# Side-chain recognition between a nanobody and a sporulation protein

The target is the stage 0 sporulation protein A homolog.

Target sequence: MKKKKILIVDDELKIRILLKDFLEAEGFIVLESPDGKHALDIFHESSKTIDLILLDVMIPEYDGWTVCREIRKASNVPIIMLTARGEDFDEVHGFEIGADDYVKKPIKPTALIARINALFRRINKDNLNYNGLEINDTSHIVKVNNEEVALGPKEYTLLLTLVKNEGKILSRNQLINMIWGYDYYGGTRMIDTNINRLRIKLGEKGNSITTVRGFGYKFEGQL

Starting nanobody, numbered sequentially along its chain: EVQLVESGGGLVKPGGSLRLSCAASGFSVDTRPTAWFRQAPGKEREFVSAIMIAGSTKYARSVKGRFTISRDNAKNSLYLQMNSLRAEDTAVYYCAARKRGPGAYGGRANFYWGQGTLVTVSS

Structure prediction before any mutation:
């Protein structure tokens, strides 16, 4: 059974040591960051393998809300915010930014572990399936007819973007902006190259990605 | 296809109660954060309450202690029990569920929305 990997982001060493000890005893692999900058660096290096993030709101070098927003640009990894208080603003803000849960400090490790396990159980209920194309948006694992397909990070993001917008035509410029961001300076032909690579890797399910000549691409899960 | 259908709105006197329901289809109600929002005429849509994936609940300050969010996984439904209603609670109430995957950034564009149900609180 594959061990789940958890990133702890908290500037208090005492809290990180306590949580790490309890999480490792439960069979988790633990990564640590003392601030927002290191958290984003670790996430970018290990994004495919991190299964959950414990994220303190009040940390140096980008606060926890900023870190959450940045991670959500590329990932649906579960994020539990660690909050000092139940302020109405913090709770509303986190929901809209994309946090999955909140835990008030002081942290009771056994209660936190139970919440983590409940979250993992519930997320697995919602695996996307389109006639044998399976997408687990937490682990970034894609399967075609029960066989895992290895996608690069941009290919995965392209697939999920199309699937999320099923039936909707996305122009090449829209796809570039959503996947490479506003600072991309290359031409739109890179989208065509990535679509072709994705179709090949998906095998028969590649036909679910439809070219709409002159307009862009769409996903049709019923094909 | 993800759909959210609200019901239970109506006219009620101040101090009264209503229970709003939201039937979800196309996803399991406990696999993503879900919420109630409301929009009074001429105002922006505002957060009311949320229930997170693992079951923790959140409330706007203006409704805390009066409203209770819950869900029923067997019926795949989200509920809002509204007690001690006030005139300022008059609004269209919307059920919302967070979209999955890239593009689930902050902002309300990253949610599925229901059509809304009108709650009117007046004498």

All structures and effects described here come from computational prediction, not from measurement.

## The loops facing target D126

The first candidate carries R100T/A104R, both in CDR3. With these mutations present, the binder's predicted grip stays about the same. Binder R100 forms a salt bridge with target D126, whereas the short T100 only grazes target N76. Position 104 remains marginal, brushing target K73 instead of R72. The starting design is kept.

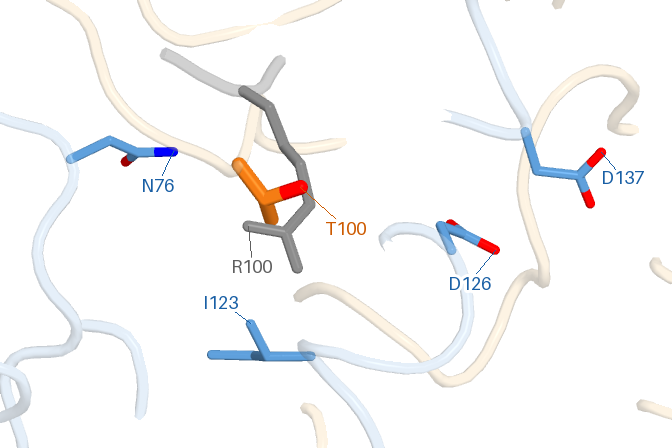
R100T near target N76, I123, D126 and D137, with the old side chain gray, the new one orange and target residues blue. Each close-up shows one of several predicted models, with close polar atoms joined by dashes; only those that persist from model to model count as bonds in the text.

In models of the complex, the A35G/R100H candidate binds about as favorably as the starting design. Glycine in CDR1 gives up most of alanine's contact with target F95, and H100 trades the salt bridge for packing against target D137. Gains elsewhere, including a salt bridge from framework R61 to target E91, may compensate. Neither mutation is retained.

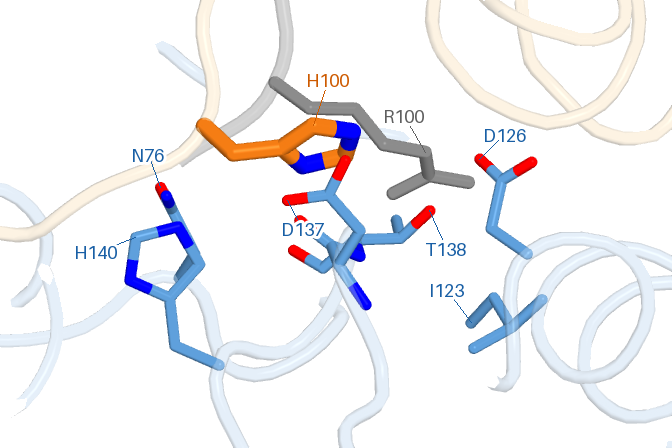
R100H with target N76, D126, D137 and their neighbors.

Introduced into the starting design, T31K/R108K produces a loss in predicted binding. Originally, T31 in CDR1 hydrogen-bonds to target D126 and rests against target K125, while R108 in CDR3 pairs with target E96. The candidate cannot be placed reliably on the target, so repulsion between the new K31 and target K125 is only a possibility.

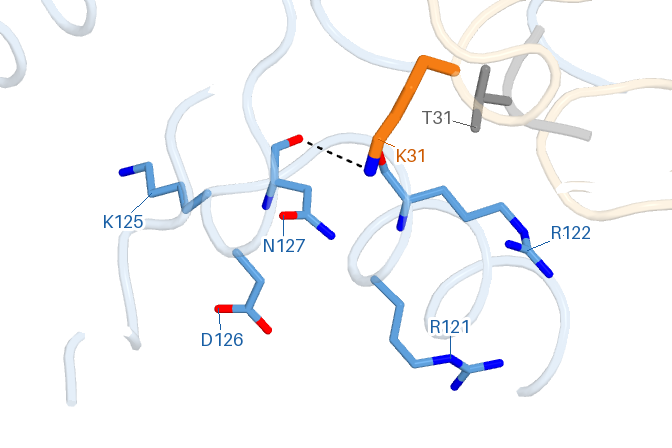
T31K beside target R122, K125 and D126.

## The surface around target F95

It seems that A50F/A54K, placed in CDR2 of the starting design, is highly unfavorable to modelled binding. Binder A50 lies against target F95, and A54 just reaches target D101 and R115. No trustworthy arrangement emerges for the candidate. A long, positive lysine beside target R115 could bring both crowding and repulsion, although the phenylalanine may also contribute.

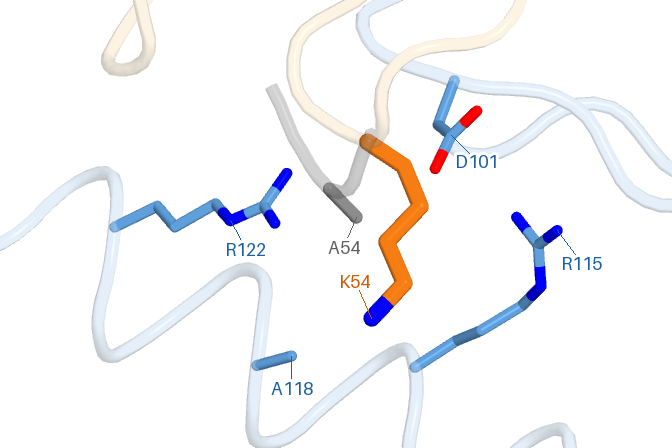
A54K with target D101, R115, A118 and R122.

With A50Y/R100N, the complex is predicted to form about as readily as before, and the starting design stays. Binder Y50 keeps the contact with target F95 and adds target Y102, while N100 loses the salt bridge and skims target N76 and D137. An aromatic ring can thus fit at position 50, which casts suspicion on A54K in the previous candidate.

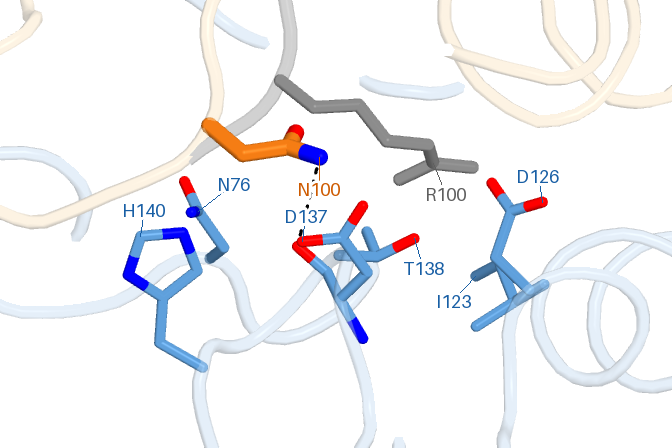
R100N near target N76, I123, D126 and D137.

All told, the CDR3 candidate R108Q/F111Y is expected to bind much like the starting design, and it is set aside. Neutral Q108 loses the salt bridge to target E96, and Y111 keeps only target F95 of the F95 and E96 that phenylalanine touches. The E96 contacts may be dispensable, or offset by a new hydrogen bond from binder S56 to the backbone of target Y102.

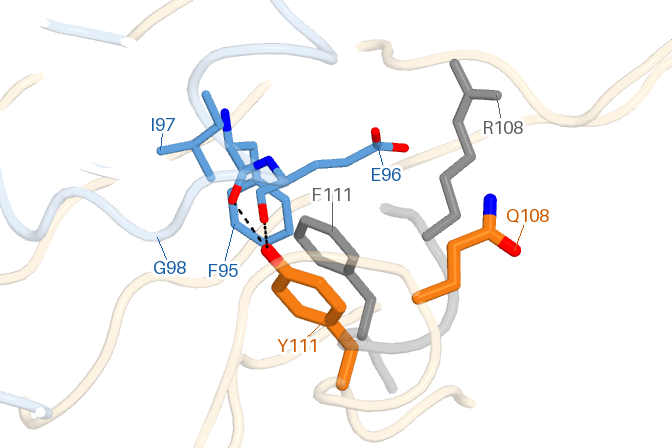
R108Q and F111Y with target F95, E96, I97 and G98.

## The loops around target D100 and D101

Provided T34M/K99P is present, the binder's predicted hold tightens greatly, and this candidate becomes the best design so far. Direct contacts do not explain the gain: CDR1 position 34 hardly reaches target F95 with either side chain, and CDR3 position 99 has no lasting target partner before or after.

The new contacts appear in CDR2, where A54 settles against target D101 and hydrogen-bonds through its backbone to target D101 and R115. Methionine may improve the nanobody's internal packing, and proline may stiffen CDR3, but their contributions cannot be separated.

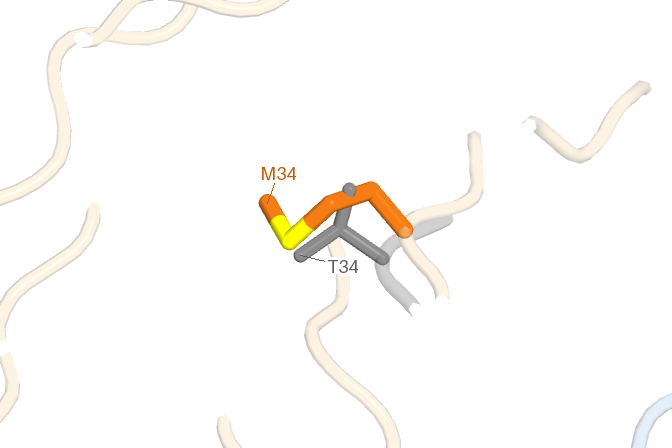
T34M, with no target residue near enough to be drawn.

In the modelled complex, the S56R/R100L candidate binds far less favorably than the best design so far. In that design, binder S56 hydrogen-bonds to target D101, and binder R100 now forms a salt bridge with target D100 and a hydrogen bond to the backbone of target N76. The mutations remove all of these bonds and put R56 near the like charge of target K104. The binder shifts and loses its A54 bonds. Either mutation could be responsible, since R100, replaceable earlier, has acquired new partners.

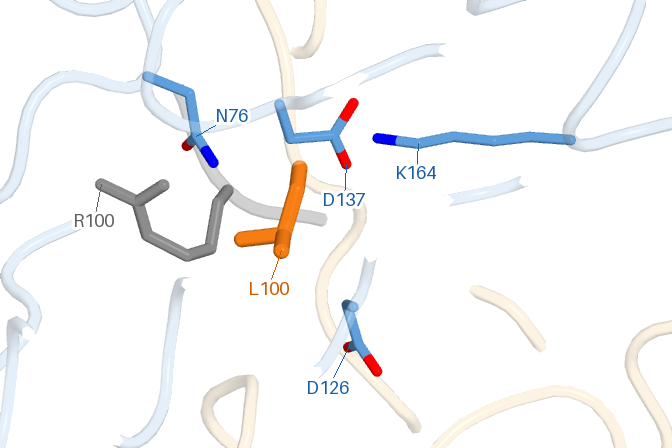
R100L near target N76, D126, D137 and K164, with the old binder overlaid on the new pose.

Introduced into the best design so far, R98Y/Y105I in CDR3 lowers predicted binding. Binder R98 donates hydrogen bonds to the target backbone at F95, G98 and A99. Tyrosine lacks arginine's array of donors and simply leans on target R72, I97 and G98. The smaller I105 gives up most of Y105's contact with target R69, R72 and K73. Again the binder moves and its A54 bonds disappear.

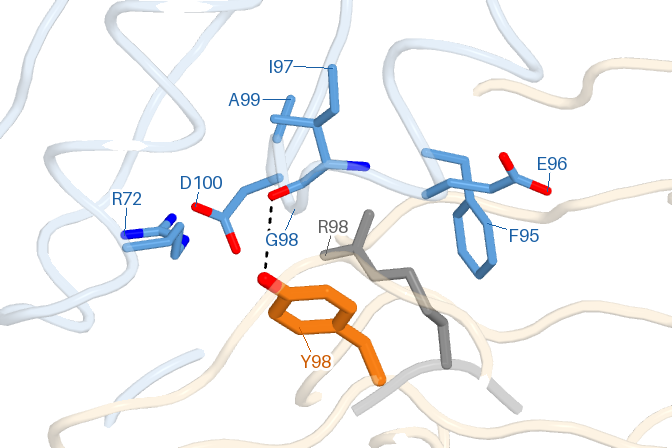
R98Y with target R72 and the stretch from F95 to D100.

## The contacts at target K125, F95 and Y102

S28T/F111M appears inconsequential for computed binding and is not carried forward. In CDR1, T28 touches target K125 more lightly than serine does, while M111 preserves phenylalanine's packing against target F95 and E96. Together with the earlier tyrosine, this suggests that position 111 accepts various large, mostly nonpolar side chains.

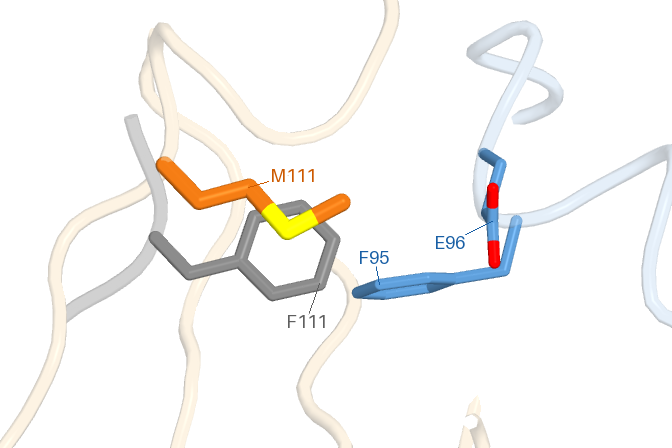
F111M beside target F95 and E96.

With T31S/M52Y, the complex is predicted to form more readily, making this the best design so far. Binder S31 sheds threonine's packing but keeps the hydrogen bond to target D126. In CDR2, Y52 retains methionine's contacts with target F95, D100, D101 and Y102, extends to target G94 and A99, and hydrogen-bonds to the F95 backbone, a bond that binder R98 loses. The broader contact may help, but so may the serine.

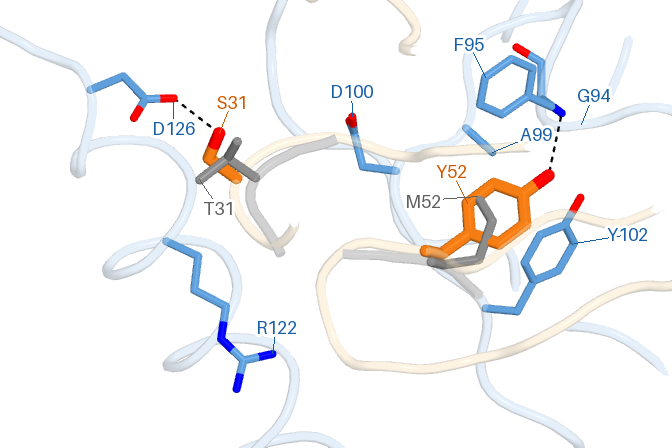
T31S and M52Y with target G94, F95, A99, D100, Y102, R122 and D126.

On balance, the Y52M/K58H candidate is expected to bind more strongly still, and it becomes the best design so far. Restoring methionine surrenders tyrosine's extra contacts. In CDR2, K58 packs only against target Y102, whereas H58 also reaches target F89, and framework F47 gains contact with target F89 and F95. Histidine's flat ring plausibly suits this aromatic patch, and tyrosine at position 52 is evidently not required.

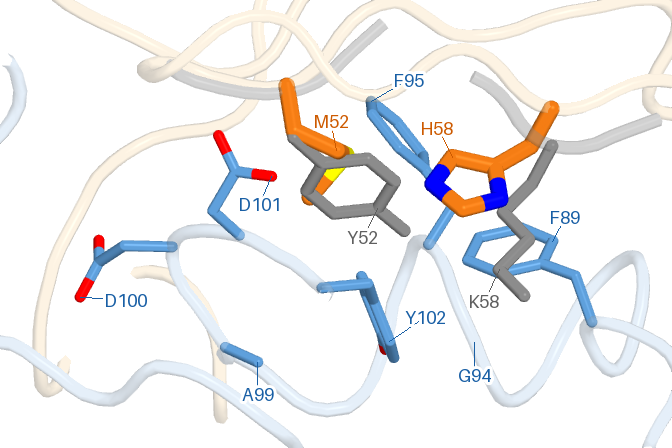
Y52M and K58H with target F89, F95, D100, D101 and Y102.

## The CDR2 turn

When G55Y/S56M is present, the binder's predicted hold loosens sharply relative to the best design so far. Binder G55 and S56 both hydrogen-bond to target D101 through their backbones, and the serine adds its hydroxyl. Their bulky replacements offer only packing, Y55 against target R122 and M56 against target Y102 and K104. The binder shifts, probably because the turn can no longer cradle the D101 carboxylate.

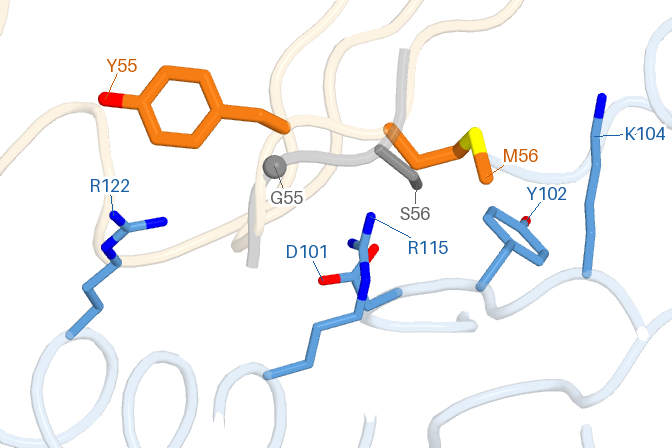
G55Y and S56M with target D101, Y102, K104, R115 and R122.

In models of the complex, G55A/R100S binds far less favorably than the best design so far. Binder A55 merely brushes target R122, and the backbone bonds from positions 53 and 55 to target D101 vanish, suggesting that the turn relies on glycine's conformational freedom. However, S100 also abandons target D100 and N76 for target T138 and S139, so the loss cannot be assigned to alanine alone.

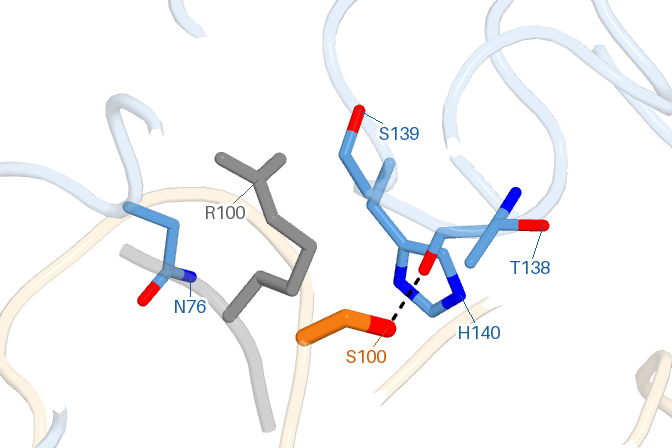
R100S near target N76, T138, S139 and H140, with the old binder overlaid on the new pose.

## The interface as a whole

The best design overall carries T31S/T34M/K58H/K99P and is predicted to bind far better than the starting nanobody.

Its sequence is: EVQLVESGGGLVKPGGSLRLSCAASGFSVDSRPMAWFRQAPGKEREFVSAIMIAGSTHYARSVKGRFTISRDNAKNSLYLQMNSLRAEDTAVYYCAARPRGPGAYGGRANFYWGQGTLVTVSS

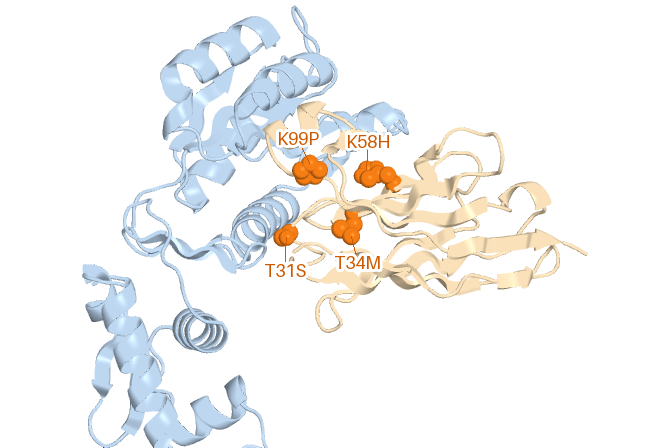
The final complex, with the target pale blue, the binder pale orange and side chains that differ from the start as orange spheres.

The predictions favor a compact CDR2 turn, I53 through S56, whose backbone and serine hydroxyl bond to target D101. The best designs support it with M34 and P99, a pair that seems to act indirectly. They surround target F95 with nonpolar side chains at binder positions 33, 35, 37, 47, 50, 52 and 111, with some latitude in size, and the very best sets the H58 ring against target F89 and Y102.

Among polar contacts, the predictions favor keeping binder R98 and R100 beside target D100 and the nearby backbone, binder D30 opposite target R122 and K125, and a small hydroxyl side chain at position 31 for target D126. They disfavor larger residues at positions 54 to 56, new positive charges near target K104, R115 or K125, and replacing R98 or R100 once these bond to the target backbone. Each of these cautions is inferred from paired mutations.